# Refining a minibinder against a DUF4352 domain-containing protein

The target is a DUF4352 domain-containing protein from Cyanophyceae.

Target sequence: MSALALVVSGFTAYQVMNLKSSNALNASSNAVSVPSAPVSQTPAPNNSFQTVNPPAAAPTTAAAAIAPGQFVKPAFGTSAEVELLSVKRIRDPQTERPEIVNVQFRLRRLSHDLPSGFPTLSATSTSARNPETSETYDIAEFDRATSSIALTTIQPGASVDGYVWLRIPEGVSTIDLFLENTQAFQNVPIAN

Starting binder: SFEYDLKRLKKILERYNPEKAKEVIEAKDDARKMYKKLKAFKKHFTSESDYVEADKIFLKMYRR

Structure prediction before any mutation:
């Protein structure tokens, strides 16, 4: 932990944030280097090689990736929108259990007009709900989430990407997802 | 350090509401409780940049 250039360690827009965390270390690499993204993911379909009939085209329960544009919701009324880029289960780097869901999203400003107040999206305010059981899930750690994104810092037509880790038990394959100031996403599949 | 960042956060919050700032700071031993109080404090800010800075400091305090 260090003060960069004294006080000027001020905000850059969406600088990667830090939380109380089970990770002992800090620095910007915490947020960036730890997507750990591919480790917990089963690699590969090898189905194209087997010359087998692919299984029926039914959506698989756990492997479905989110398609571009599939999950887009208004944010801050009509001033912005949020797109889910990825909702993917990964291993917790400390426990090695696959209990973390990495939600990656894009906040896009649509309008010069802004809502009153402070139009910010804090990834740490994200939650999820199992639509079958109504069980709710919260962020995993504060240092695994993008800091508040102020819509005022995004030019109309521009976007800022963010992420947050949620703690969601193995076996949950579908969630409703709630980001701050954003309409709810329903029935979001969790990819592996 | 935690203590340094806690002091910085307290100083920012006290500009806007000293009584509620004390309530936020007193929750320092429970990060989720403190966060809830900090979110409730948002309405007292009149500076967006101060609010964003406070949020950033909070997250920095509880990394790890």
């Amino acid at each position: 932990m260090s003060a960069l250039a004294l006080v000027v360690s001020g905000f850059t827009a969406y600088q990667v944030m830090n939380l109380k965390s089970s990770n002992a270390l800090n620095a910007s690499s915490n947020a960036v280097s730890v997507p750990s993204a591919p480790v917990s993911q089963t690699p590969a379909p090898n189905n194209s090689f087997q010359t087998v009939n692919p299984p029926a085209a039914a959506p698989t329960t756990a492997a479905a990736a989110i398609a571009p544009g599939q999950f887009v919701k208004p944010a801050f009324g009509t001033s912005a929108e949020v797109e889910l880029l990825s909702v993917k289960r990964i291993r917790d780097p400390q426990t090695e259990r696959p209990e973390i869901v990495n939600v990656q999203f894009r906040l896009r400003r649509l309008s010069h007009d802004l809502p009153s107040g402070f139009p910010t999206l804090s990834a740490t305010s994200t939650s999820a709900r199992n639509p079958e059981t109504s069980e709710t899930y919260d962020i995993a750690e504060f240092d695994r989430a993008t800091s508040s994104i102020a819509l005022t810092t995004i030019q109309p037509g521009a976007s800022v990407d963010g992420y947050v880790w949620l703690r969601i038990p193995e076996g949950v394959s579908t969630i409703d997802l709630f980001l701050e100031n954003t309409q709810a996403f329903q029935n979001v599949p969790i990819a592996n | 350090s935690f203590e340094y960042d806690l002091k910085r956060l307290k100083k920012i919050l006290e500009r806007y509401n000293p009584e509620k700032a004390k309530e936020v700071i007193e929750a320092k031993d429970d990060a989720r409780k403190m966060y809830k109080k900090l979110k409730a404090f948002k309405k007292h800010f009149t500076s967006e940049s101060d609010y964003v800075e406070a949020d950033k400091i909070f997250l920095k305090m509880y990394r790890r």

Every structure and binding effect here is computed rather than measured.

## Y to G at position 35

What happens when Y35, on binder helix 3, becomes glycine?

The variant underperforms in silico. In the parent, the best design so far, Y35 hydrogen-bonds to target T124 and S125 and rests against T124 and F142. Glycine has no side chain for either job, which probably explains why the complex cannot be modelled reliably.

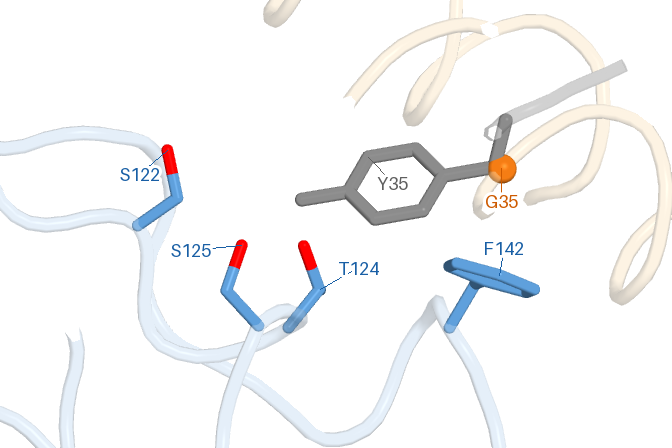
Y to G at position 35, with the old side chain gray, the new residue orange, and target S122, T124, S125 and F142 blue. In every panel, a dashed line is a polar contact in that particular model; the discussion ignores those that don't recur across predictions.

## E to R at position 53, L to F at position 59

How do arginine at 53 and phenylalanine at 59 fare on helix 4?

Together they are predicted to diminish binding. Binder E53 has no lasting target contact, while L59 lies against target F142 and S147. A ring might crowd that spot, but the new pose is uncertain and either change could be responsible.

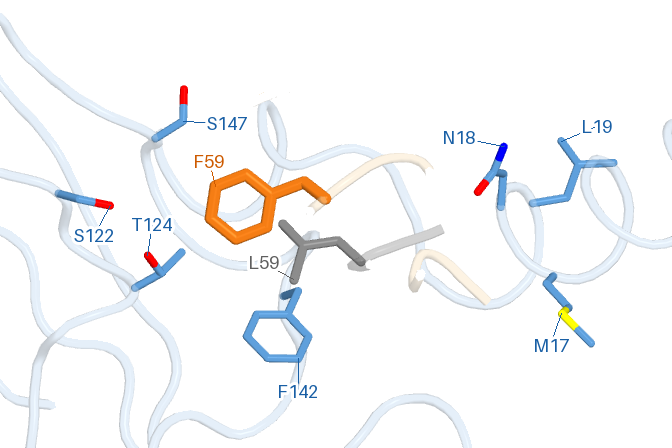
L to F at position 59, with target residues including F142 and S147.

## K to F at position 56

Does replacing K56 on helix 4 with phenylalanine matter?

Predicted binding is about the same, so the parent stays. Neither side chain steadily engages the target. The binder shifts and its R32 gains a hydrogen bond to the backbone of target A140, without evident benefit.

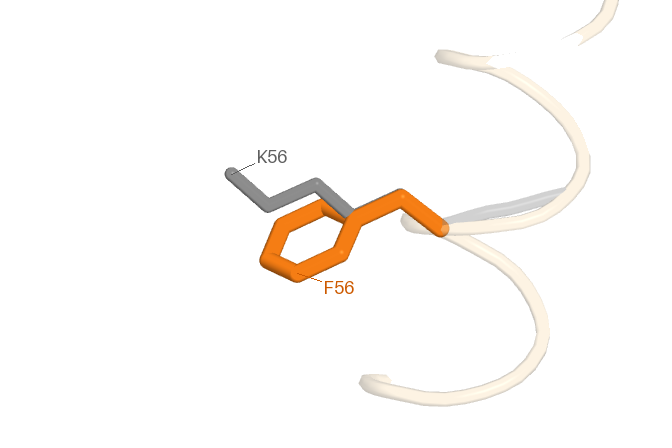
K to F at position 56, with the old binder overlaid on the new pose and no target residue close enough to draw.

## S to N at position 1

What about asparagine instead of the N-terminal serine?

This step is roughly neutral in silico and is not kept. The pose moves, but neither residue makes a steady target contact from this loop.

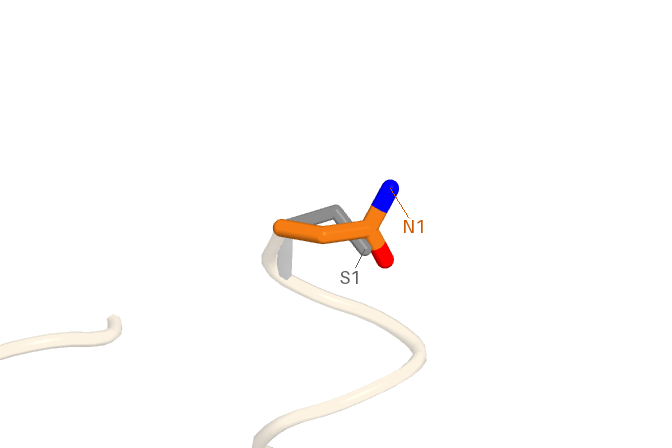
S to N at position 1, with the old binder overlaid on the new pose and no target residue in range.

## Y to T at position 51

What does threonine do in place of Y51 on helix 4?

The result is expected to be a weaker binder. Y51 leans on target F118 and T120, and the shorter threonine probably cannot cover that surface, though no dependable pose confirms this.

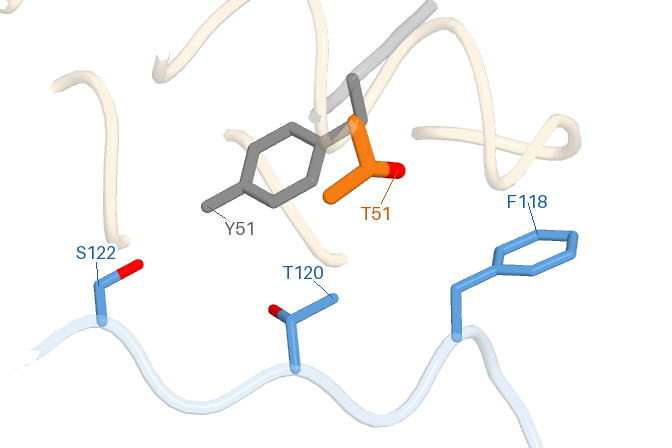
Y to T at position 51, beside target F118, T120 and S122.

## F to Y at position 58

What if F58, on helix 4, becomes tyrosine?

Predicted binding falls sharply. F58 sits against target F142, and the variant cannot be placed with confidence. Tyrosine adds only a hydroxyl, so the site may lack room or a hydrogen-bond partner for it.

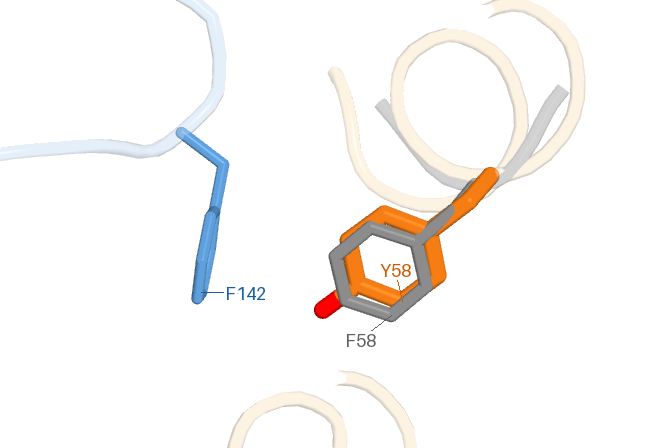
F to Y at position 58, beside target F142.

## R to K at position 64

How does lysine compare with the C-terminal arginine?

The two perform about equally in silico, and R64 stays. Despite a shift in pose, both hydrogen-bond to target D143 through their own backbone, which may be why the swap matters little.

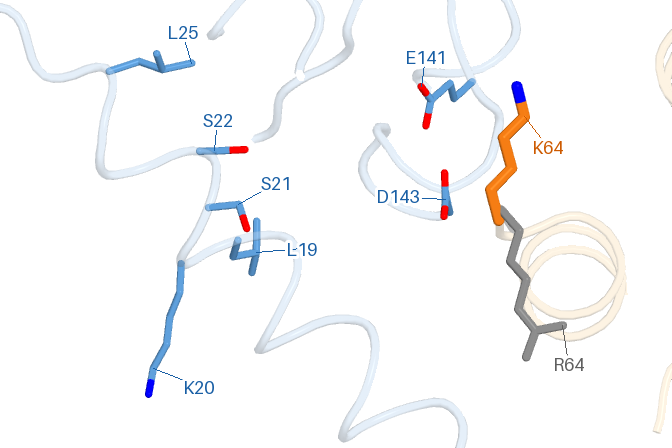
R to K at position 64, with target residues including E141 and D143.

## E to R at position 48, Y to F at position 51

What follows from arginine at 48 and phenylalanine at 51 on helix 4?

The pair greatly underperforms the parent in silico. Binder E48 touches target F118 and T152 and hydrogen-bonds to T152, while Y51 meets target F118 and T120. Reversing the charge at 48 could disturb that bond, but the lost hydroxyl at 51 may also count, and the variant's pose is unresolved.

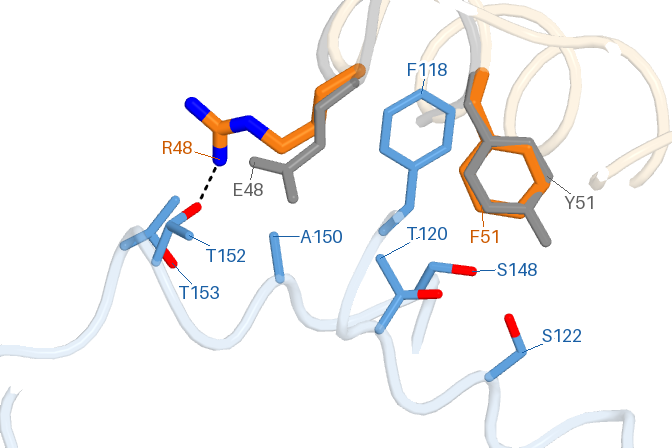
E to R at position 48 and Y to F at position 51, with target residues including F118, T120 and T152.

## K to N at position 42, E to K at position 48

How about asparagine at 42, on helix 3, with lysine at 48?

This is expected to be a much weaker binder. Binder K42 lies along target F118 and hydrogen-bonds to its backbone and to T120. Asparagine may be too short for that, and lysine cannot accept a hydrogen bond from target T152 as glutamate can. No trustworthy pose emerges, and the effects cannot be separated.

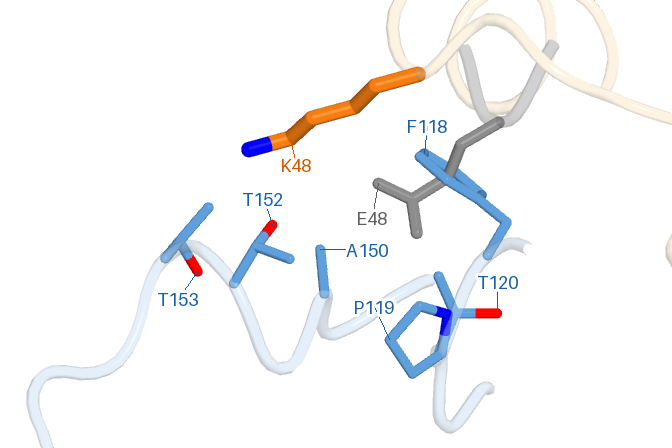
E to K at position 48, with target residues including F118, T120 and T152.

## F to S at position 45, Y to E at position 51

What happens with serine at loop position 45 and glutamate at 51?

The step is predicted to diminish binding severely. Both original rings contact target F118, and polar replacements plausibly suit that nonpolar side chain poorly. The binder's placement becomes uncertain, and neither change's share is known.

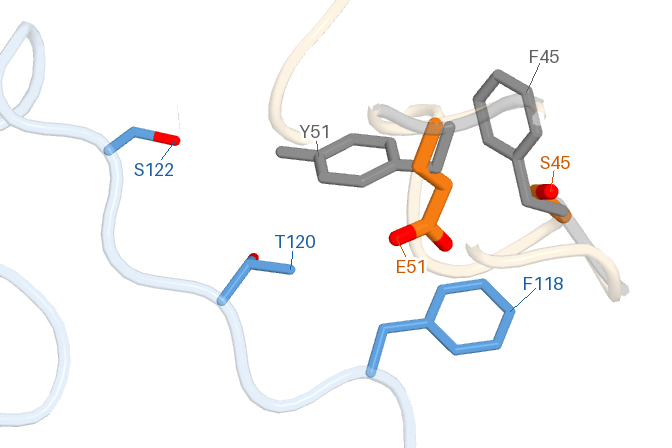
F to S at position 45 and Y to E at position 51, overlaid on the parent's pose beside target F118, T120 and S122.

## V to L at position 52

What does leucine do in place of V52 on helix 4?

It is predicted to boost binding, and this design becomes the parent. Valine only grazes target T120, S148 and A150, whereas leucine settles against A150 as the pose adjusts. Its extra reach probably gives a closer nonpolar fit.

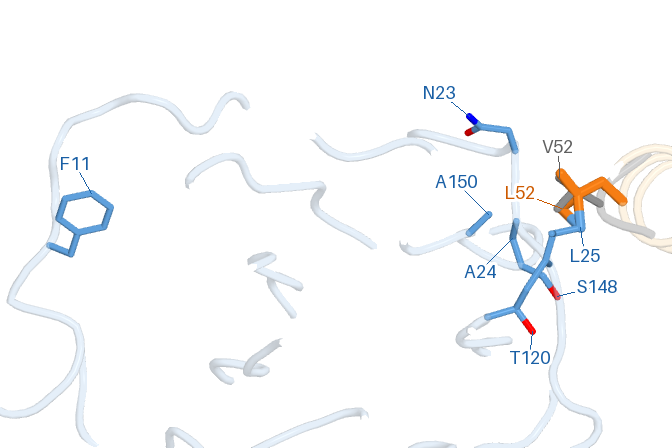
V to L at position 52, with target residues including T120, S148 and A150.

## F to L at position 58

How does the new parent respond to leucine at 58?

The variant underperforms it in silico. Leucine still touches target F142, but binder R32 no longer does. Taken with the tyrosine result, this suggests that a plain aromatic ring fits best here.

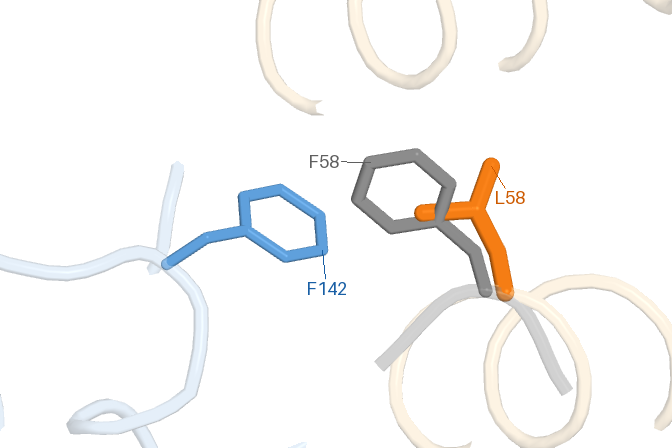
F to L at position 58, beside target F142.

## Y to G at position 51

What if Y51 becomes glycine?

A far weaker binder is expected. In this parent Y51 rests on target T120. Glycine removes the ring and may also loosen helix 4, although the modelled complex is too uncertain to tell.

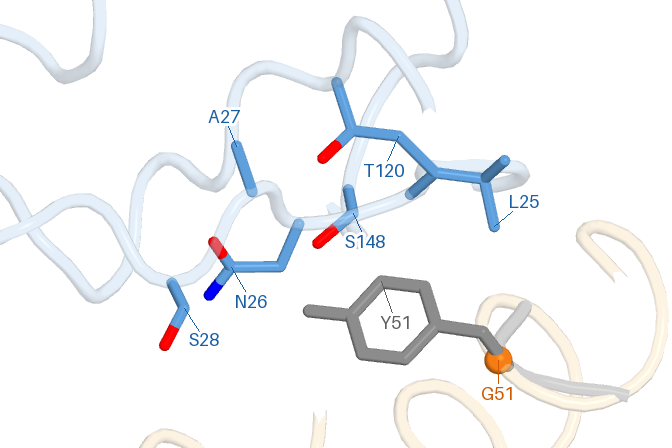
Y to G at position 51, overlaid on the parent's pose, with target residues including T120 and S148.

## D to E at position 55, R to K at position 63

What comes of glutamate at 55, on helix 4, and lysine at loop position 63?

The pair outperforms the parent in silico, and both are carried forward. Binder D55 hydrogen-bonds to the side chain and backbone of target S148, while the longer E55 bridges S148 and S122. K63 touches target D143, as R63 does.

As the pose shifts, binder K39 gains a hydrogen bond to target S122 and recovers the starting design's salt bridge with E180. Binder L52 and L59 lose contact with target A150 and S147, respectively. The wider polar network may explain the gain, but neither change is tested alone.

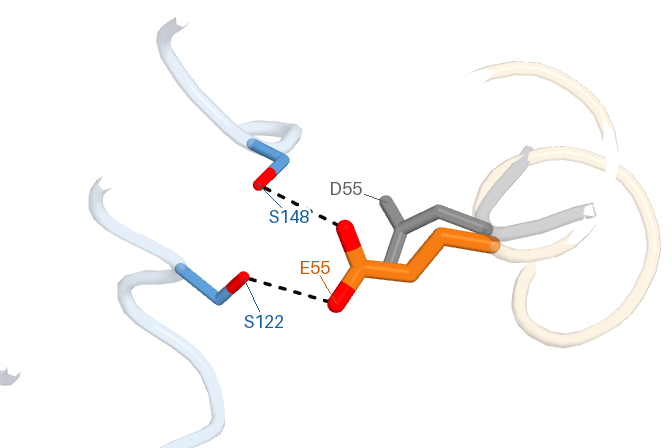
D to E at position 55, with the old binder overlaid on the new pose beside target S122 and S148.

## L to T at position 59

How does threonine fare in place of L59?

This design is expected to be a stronger binder and is kept. L59 contacts target F142, whereas T59, in a shifted pose, meets D143. A smaller, partly polar side chain may suit that acidic neighbor.

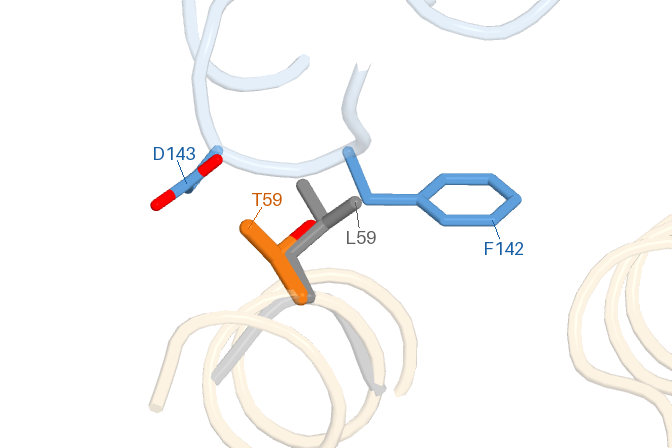
L to T at position 59, with the old binder overlaid on the new pose beside target F142 and D143.

## What does this target want from a binder?

The best design carries L52, E55, T59 and K63, and far outperforms the start in silico, with a confidently modelled interface.

Final binder: SFEYDLKRLKKILERYNPEKAKEVIEAKDDARKMYKKLKAFKKHFTSESDYLEAEKIFTKMYKR

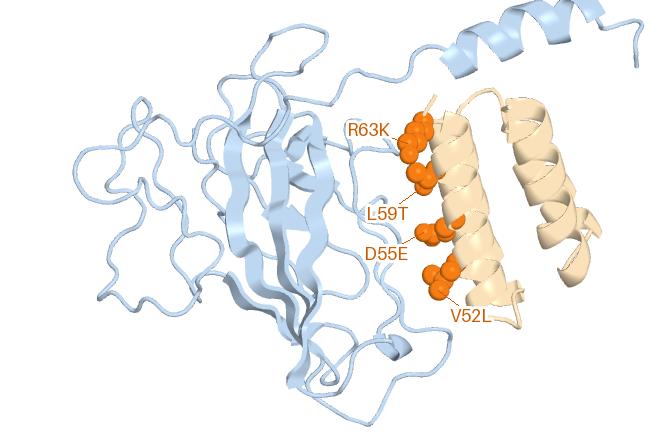
The final complex, with the target pale blue, the binder pale orange and side chains that differ from the start as orange spheres.

The predictions favor nonpolar contacts from binder helices 3 and 4 around target F142, made by A31, R32, Y35 and F58. Position 58 does best as phenylalanine. Tyrosine at 35 also supplies hydrogen bonds to target T124 and S125, while arginine at 32 forms a salt bridge with target D138 and a hydrogen bond to the I139 backbone.

Around target F118, T120 and T152, they favor keeping the binder's long K42, acidic E48 and aromatic Y51, though only position 51 is tested alone. Long charged side chains, binder K39 and E55, serve the polar patch of target S122, S148 and E180, and binder T59 and K63 meet target D143. Leucine is favored over valine at 52, although its contact with target A150 does not persist.

The predictions argue against glycine at 35, small residues at 51, and tyrosine or leucine at 58. Positive charge at 48 and a bulky ring at 59 also look unfavorable, but that evidence comes only from paired changes.